Residue-level notes on a nanobody directed at a Marfavirus protease inhibitor

The target was a protease inhibitor from Marfavirus, possibly one domain of a longer protein. The binder was a nanobody of 124 residues, and both chains are numbered sequentially from the first residue shown. None of the binders described here was made or assayed; their structures and their effects on binding alike are computed predictions.

Target sequence: MSVTGKTFKLTDEKFKEYLGRYSTIAEVFVECNPTNLPFKVLACDEGGNILAIEIPGGKVLRADEDELSEYWCIFLDTAYNRDMPGFHLVEADPVVAPSEEETGYYVLTVNKDSKAILGPLTSKDAYEFAERQALNAVPEVVVQVLKIEATASVEVKFK

Starting binder sequence: QVQLQESGGGLVQAGGSLRLSCAASGRIDSDILMGWFRQAPGKEREFVAAILLGSGNTYDADSVKGRFAISRDNAKNTVYLQMNSLKPEDTAVYYCAALEEGLYKPTVEHFDYWGQGTQVTVSS

The two are predicted to dock like this:
């Protein structure tokens, strides 16, 4: 059965590997999706290999196009089969696309020696900033987008 | 490192059948794409068929679709090409090849490992 229309994300382990950018597909994926957001499958071949995906925000990656011109697919069908050694895609819930109009978002960056918070921002600006931070960060750095839902203050608490 | 050894080539009359074998040794990953290319005299090496060892998914060139079938025996690390309804234009040296990153298009430039080739000759 085709997985077209389903939403997946890379496992944390595979995404960490992708951050090393040792292949063109890893480099392109990380550049377009630096926080490993769930993506939607747009197309598959007859064997179930994934040919195209849409990342939240509307970015589309397609095999056989642009930087991916040497690839016939983006992910093999084995990628989403839990019983296969090549398993690295887990089904996930869709994420609401970033919005330019809604504010109240903050970006929290935490590393060994410091923490920083930026905001309030629109969803679009918060995710764009978080993407840039993640692209420039070492793996130990945590970058999060936070939404204030009520009268709560934004504060990072340590145990 | 993967080493590939073809067998099963030979001379056959048009309309006949042959089965090629490719035995693989060394480190074999389940995501490896194994397949067959062929090169006729004076022509470039062209894709024939491939199989993804993990899933068993198969891919055929249009020129052989319906006539050739690729299959695998993972217990023996062997891939087979069953060639039926052979035509004189199928005459070529057939090469087994393996591609470690099966996401790449099955072009000559992308395949990592090659066998030495086996001659198939189809007489009219």

In the starting model, the nanobody's third loop (CDR3) lay along target residues Asp64 to Leu76. Backbone-to-backbone hydrogen bonds joined binder Leu103 to target Trp72 and binder Lys105 to target Glu70. Lys105 also formed a salt bridge with target Asp64 and a side-chain hydrogen bond to the backbone of Ser69. Leu103 rested against Tyr71, Cys73, Phe75 and Leu76, Tyr104 met Glu70 and Tyr71, and His110 hydrogen-bonded to Glu70. The first two loops played a supporting part: in CDR1, Asp31 hydrogen-bonded to target Thr78 and Leu33 touched Trp72, while in CDR2, Leu52 touched Leu76, Asn57 reached Gly47 and Asp77, and Tyr59 reached Asn49 and Trp72. This design was the first running best, and each round below was compared with the running best of its moment.

The first round tested Gly102 to Gln in CDR3. Flag on this substitution: a possible no-op for affinity, by prediction, so Gly102 was kept. The backbone hydrogen bond from position 102 to target Trp72 survived, and the longer Gln side chain added contact with Leu76. Meanwhile Asp31 and Leu33 lost their packing on Leu76 and Trp72, and Asn57 lost its hydrogen bond to the backbone of Gly47. The new contact and the losses may have offset one another.

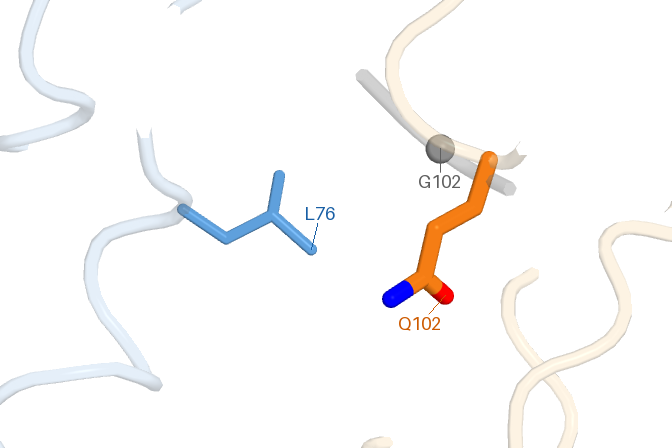
Close-up of Gly102 to Gln near target Leu76, with the old side chain in gray, the new one in orange and the target residue in blue. Here and below, any dashes link polar atoms that lie close in one sampled model; the text goes by what most predictions agree on, which may be fewer bonds.

The next round tested Glu101 to Thr, one position earlier in CDR3. Once this variant was considered, binding was expected to decrease relative to the running best, and Glu101 stayed. Neither side chain held a steady contact with the target in these models, and the only recorded change was that Asn57 no longer packed on Gly47. The substitution removed a negative charge, but the contacts do not show why that should matter.

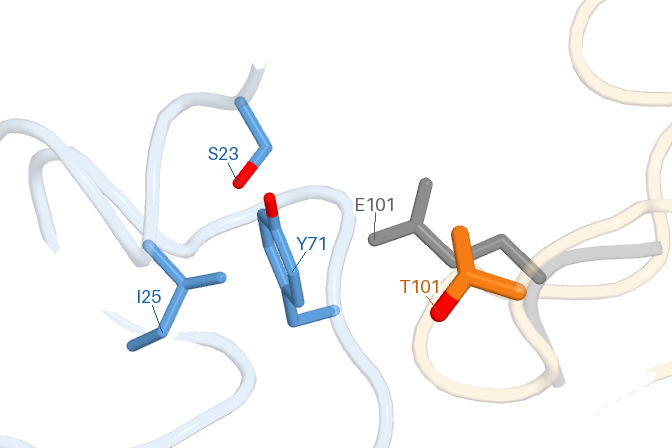
Close-up of Glu101 to Thr, with target residues Ser23, Ile25 and Tyr71.

Lys105 to Leu followed, at the CDR3 position with the most contacts. What happened to binding with this substitution, in the prediction, was that it went down by a large margin, and Lys105 was retained. Lys105 had packed on Asp64, Glu70, Tyr71 and Trp72 while pairing with Asp64 and hydrogen-bonding to Ser69 and Glu70. Leu105 could not be placed reliably in the model, so its contacts are unknown. A likely reason for the drop is that leucine has no charge to offer a patch containing Asp64 and Glu70.

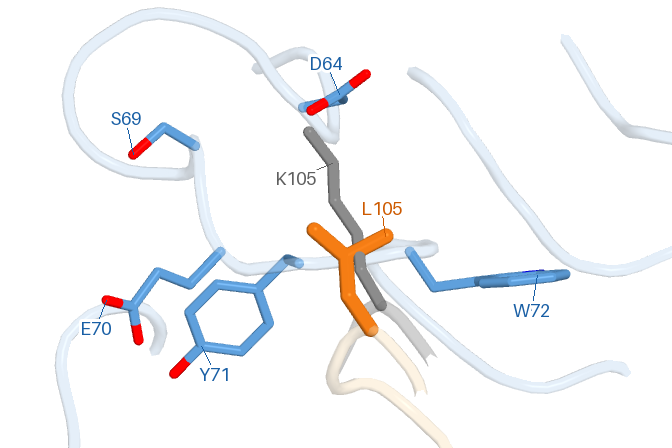
Close-up of Lys105 to Leu, with target residues Asp64, Ser69, Glu70, Tyr71 and Trp72.

Two neighboring CDR3 residues then changed together, Leu103 to Asn and Tyr104 to Leu. The pair was evaluated for its effect on binding to the target, and the predicted call was favorable; both substitutions were carried forward in a new running best. Asn103 kept the backbone pairing with Trp72 and gained a side-chain hydrogen bond to the backbone of Ile74, though it gave up contact with Phe75 and Leu76. Leu104 still packed on Glu70 and Tyr71, losing the tyrosine's hydrogen bond to Tyr71 but gaining a backbone one to Trp72. Nearby, Glu101 now hydrogen-bonded to Tyr71 and packed on it, while Leu33 and Asn57 lost contacts. The added polar contacts may have helped, but the two substitutions were not separated.

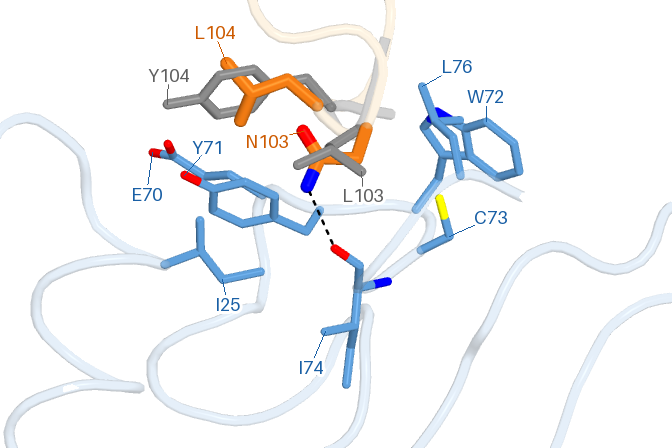
Close-up of Leu103 to Asn and Tyr104 to Leu, with target residues Ile25, Glu70, Tyr71, Trp72, Cys73, Ile74 and Leu76.

Another pair joined Gly54 to Leu in CDR2 with Leu104 to Phe in CDR3. Together they were predicted to make binding weaker, and neither was adopted. Gly54 had only grazed Thr78 and Met84, whereas Leu54 packed on Met84 and Pro85. Phe104 reproduced the contacts of Leu104 with Glu70, Tyr71 and the Trp72 backbone hydrogen bond. The contacts therefore do not explain the decline, and the pairing leaves open which substitution caused it.

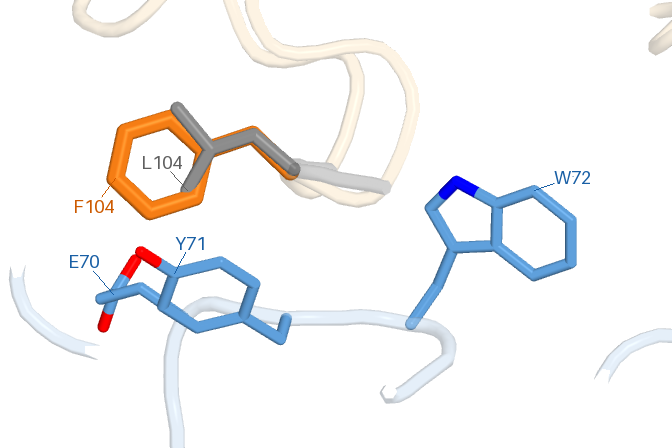
Close-up of Leu104 to Phe, with target residues Glu70, Tyr71 and Trp72.

Position 54 was revisited with Gly54 to Tyr, combined with Asn103 to Asp. If both were applied to the binder, binding was predicted to stay flat, and the running best stood. Tyr54 packed on Met84 and Pro85. Asp103 kept its packing on Tyr71 and Cys73 and its backbone pairing with Trp72, but lost the hydrogen bond to Ile74. In CDR1, Asp29 gained a backbone pairing with Gly86 and Asp31 packed on Thr78, although Asp31 also came close to the like-charged Asp77. These gains and losses may have roughly cancelled.

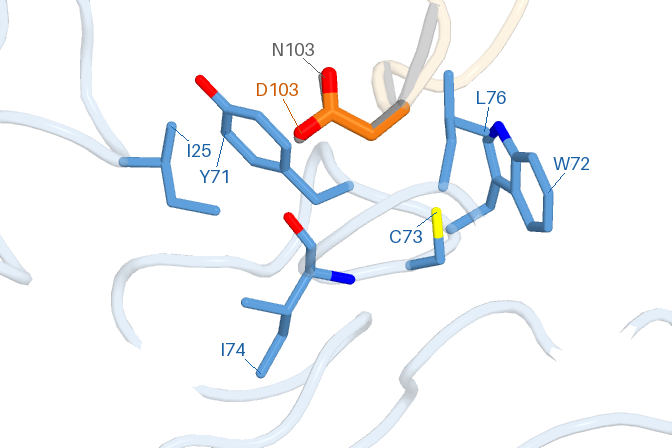
Close-up of Asn103 to Asp, with target residues Ile25, Tyr71, Trp72, Cys73, Ile74 and Leu76.

Glu109 to Arg was tried alone, toward the far end of CDR3. The flag on this substitution was again a possible no-op for affinity, as modelled, and Glu109 remained. The original glutamate had no steady contact with the target. Arg109 reversed the charge and formed a salt bridge with target Glu70. That residue was already hydrogen-bonded to His110 and Lys105, which may be why another partner added little.

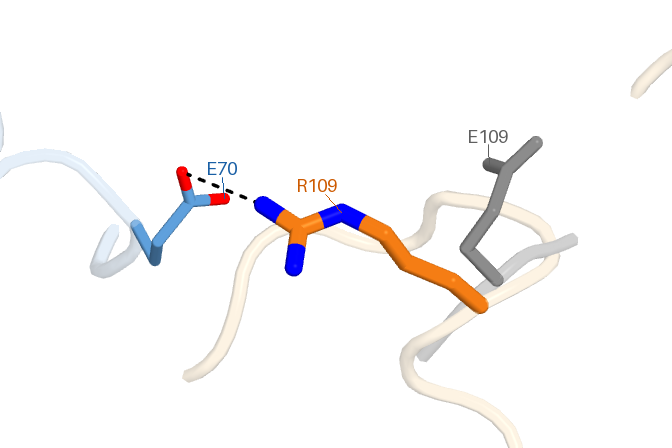
Close-up of Glu109 to Arg, with target residue Glu70.

The following round combined Ser55 to Tyr in CDR2 with Glu101 to Trp in CDR3. Once the double variant was considered, binding was expected to decrease greatly relative to the running best, and both substitutions were dropped. Ser55 had only skimmed the target, while Tyr55 packed on Asp77, Thr78, Asn81 and Met84 and hydrogen-bonded to Asn81. At the other site, Trp101 lost both the hydrogen bond and the packing that Glu101 had made with Tyr71. Losing that polar contact may have outweighed the new CDR2 contacts, though the pair does not isolate the cause.

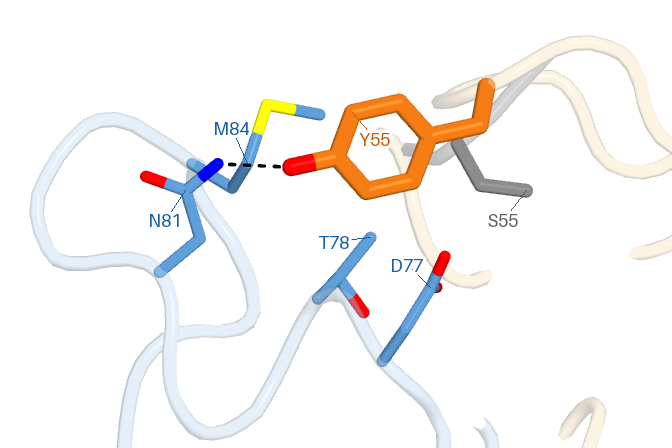
Close-up of Ser55 to Tyr, with target residues Asp77, Thr78, Asn81 and Met84.

Gly102 to Phe returned to the position first tested as Gln. What happened to binding, by prediction, was that it went down, so Gly102 was kept. Phe102 retained the backbone hydrogen bond to Trp72 and packed on Leu76, so no listed contact was lost. The bulk of the aromatic ring may have been a poor fit there, but the contacts alone do not show it.

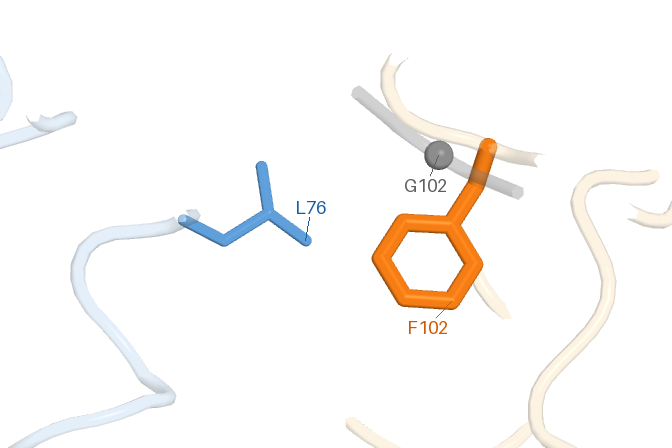
Close-up of Gly102 to Phe, with target residue Leu76.

The same glycine was next replaced by proline, Gly102 to Pro. The substitution was evaluated for its effect on binding to the target, and the predicted call was favorable; Pro102 was carried forward in a new running best. It too kept the backbone hydrogen bond to Trp72 and packed on Leu76. Since Gln102 and Phe102 had made the same contacts, contact with Leu76 cannot be the whole explanation. A compact, nonpolar side chain may simply suit this spot better than a polar or bulky one.

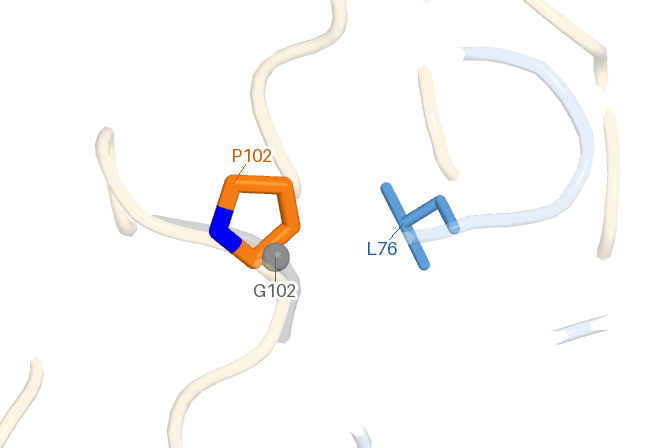
Close-up of Gly102 to Pro, with target residue Leu76.

Asp31 to Asn in CDR1 was then paired with Glu109 to Arg. The two were predicted to make binding no different, and neither was kept. Asp31 had by now only loose contact with Thr78, Pro85 and Gly86; Asn31, without the charge, packed on Gly86. Arg109 again formed its salt bridge with Glu70, and Tyr59 regained packing on Trp72. The extra contacts brought no predicted benefit, perhaps because they lay at the margins of the interface.

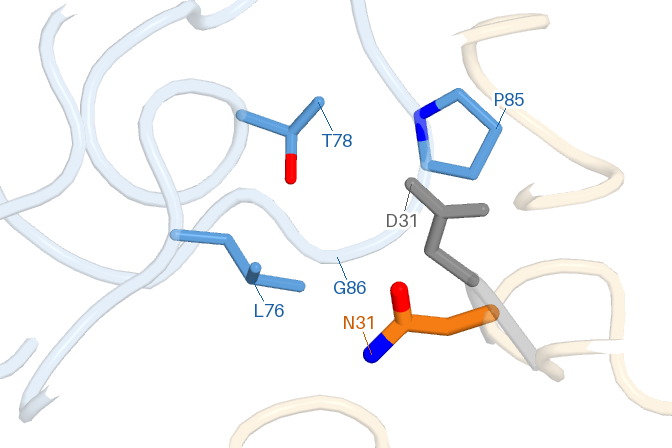
Close-up of Asp31 to Asn, with target residues Leu76, Thr78, Pro85 and Gly86.

Pro102 to Asp tested a charge at the newly changed CDR3 position. If it were applied to the binder, binding was predicted to go down sharply, and Pro102 stayed. Asp102 kept both the backbone hydrogen bond to Trp72 and the packing on Leu76, and Tyr59 even gained contact with Trp72. The likely problem was a negative charge placed against the nonpolar side chain of Leu76.

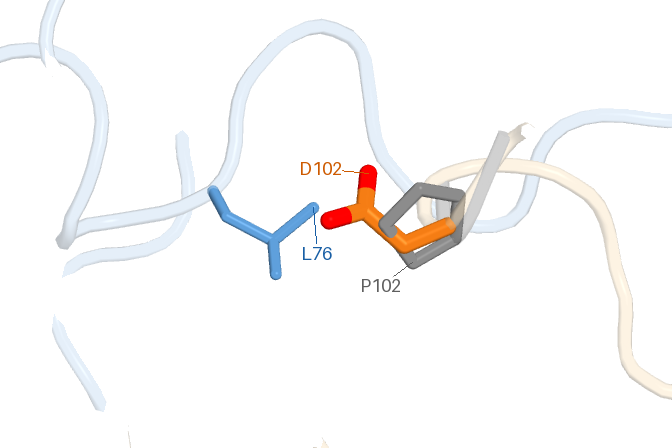
Close-up of Pro102 to Asp, with target residue Leu76.

Gly54 to Ala, in CDR2, was combined with Glu109 to Arg. For this pair the flag was a possible no-op for affinity, as computed, and the running best was unchanged. Gly54 had lightly touched Met84 and Pro85; Ala54 packed on Pro85 with its small methyl group. Arg109 paired with Glu70 as before, and Tyr59 packed on Trp72. Such small additions may be too minor to register.

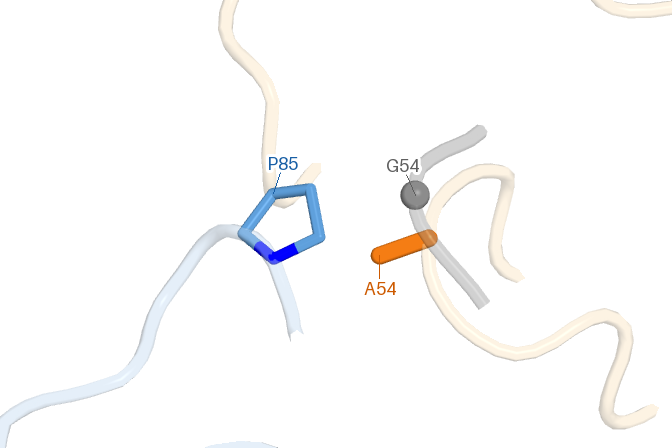
Close-up of Gly54 to Ala, with target residue Pro85.

Two hydrophobic exchanges were made together, Ile32 to Phe in CDR1 and Leu53 to Ile in CDR2. Once this variant was considered, binding was expected to stay level with the running best, and the original residues remained. Neither position had a steady target contact before or after, which fits the flat result. The only recorded gain was Ser30 packing on Pro85.

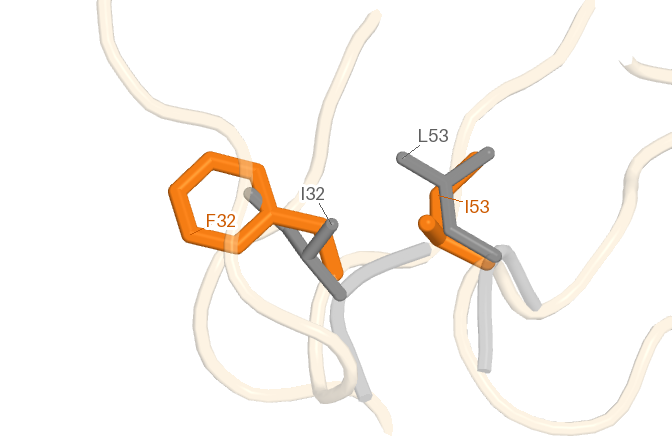
Close-up of Ile32 to Phe and Leu53 to Ile, with no target residue near enough to be drawn.

Gly54 to Trp was next combined with Lys105 to His. What happened to binding with the pair, in the prediction, was that it stayed put, and neither substitution was adopted. Trp54 packed on Pro85. His105 kept the backbone pairing with Glu70, the packing on Glu70, Tyr71 and Trp72, and a hydrogen bond to Asp64, but lost the salt bridge and the hydrogen bond to Ser69. Histidine's remaining polar contacts may have preserved much of the lysine's role, although a contribution from Trp54 cannot be excluded.

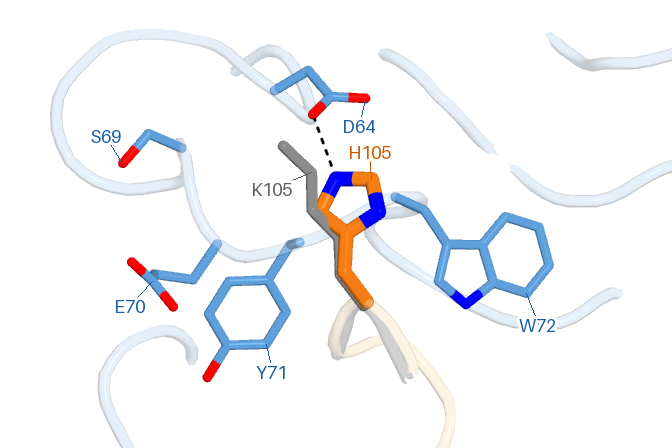
Close-up of Lys105 to His, with target residues Asp64, Ser69, Glu70, Tyr71 and Trp72.

Glu101 to Ile was tested alone in CDR3. It was evaluated for its effect on binding to the target, and the predicted call was unfavorable, so Glu101 was kept. Glu101 had hydrogen-bonded to Tyr71 and packed on it. Ile101 made only glancing contact with Tyr22, Ser23 and Tyr71, and its nonpolar side chain could not replace the hydrogen bond, a plausible reason for the decline.

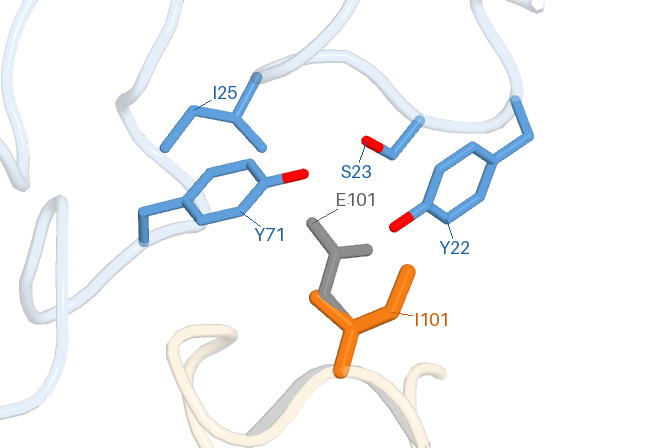
Close-up of Glu101 to Ile, with target residues Tyr22, Ser23, Ile25 and Tyr71.

Asn103 to Phe was joined with His110 to Asn, both in CDR3. The pair was predicted to make binding much weaker, and the running best was retained. Phe103 kept its packing on Tyr71 and Cys73 and its backbone bonding to Trp72, and added contact with Leu76, but lost the side-chain hydrogen bond to Ile74. Asn110 kept the hydrogen bond to Glu70 without the packing that His110 had supplied. Either loss may have contributed, and the round does not separate them.

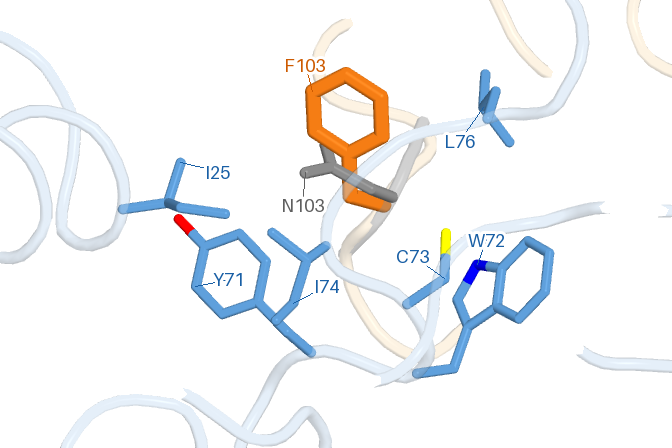
Close-up of Asn103 to Phe, with target residues Ile25, Tyr71, Trp72, Cys73, Ile74 and Leu76.

The overall best was therefore the starting nanobody with Gly102 to Pro, Leu103 to Asn and Tyr104 to Leu. Its predicted binding was far better than that of the starting design, though confidence in the modelled interface was only moderate.

Final binder sequence: QVQLQESGGGLVQAGGSLRLSCAASGRIDSDILMGWFRQAPGKEREFVAAILLGSGNTYDADSVKGRFAISRDNAKNTVYLQMNSLKPEDTAVYYCAALEEPNLKPTVEHFDYWGQGTQVTVSS

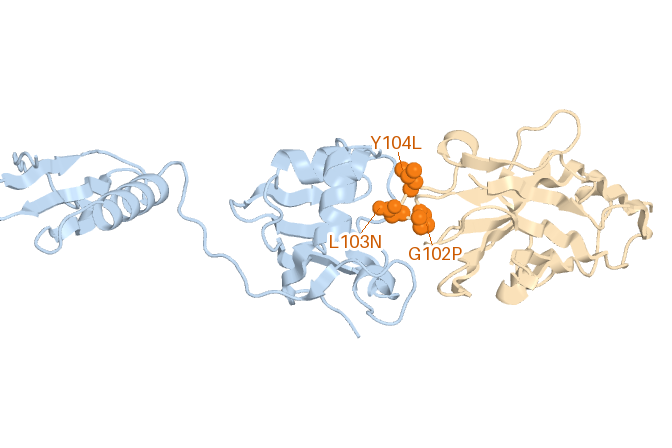
The whole final complex, with the target in pale blue, the binder in pale orange and the side chains that differ from the start as orange spheres.

Taken together, the predictions favored a binder that met this target mainly through CDR3, positions 101 to 105 and 110, with Leu52 of CDR2 adding contact at target Leu76. At position 101 they favored glutamate, which could hydrogen-bond to target Tyr71; Thr and Ile each lowered predicted binding alone, and Trp did so in a pair. Position 102 favored compact, nonpolar proline over glycine, while Phe was unfavorable and Asp strongly so. Because all the variants there shared the same main contacts, size and charge are only inferred reasons.

Position 103 appeared to suit a small polar residue that kept the backbone pairing with Trp72 and could reach the backbone of Ile74, and position 104 accepted leucine against Glu70 and Tyr71. Both preferences rest on paired substitutions and stay tentative. Position 105 called for a side chain able to engage acidic Asp64: lysine served well, leucine was strongly unfavorable, and histidine held level only alongside Trp54. His110 was worth keeping for its contacts with Glu70, although its replacement was never tested alone.

Contact by itself was a poor guide. Arg109 gained a salt bridge without predicted benefit, alone or in pairs, and no larger residue at position 54 produced a gain in the combinations tried. The predictions therefore advised against a charge or a bulky ring at position 102, against losing the polar groups at 101 and 105, and against counting on added contacts at the edge of the site to strengthen binding.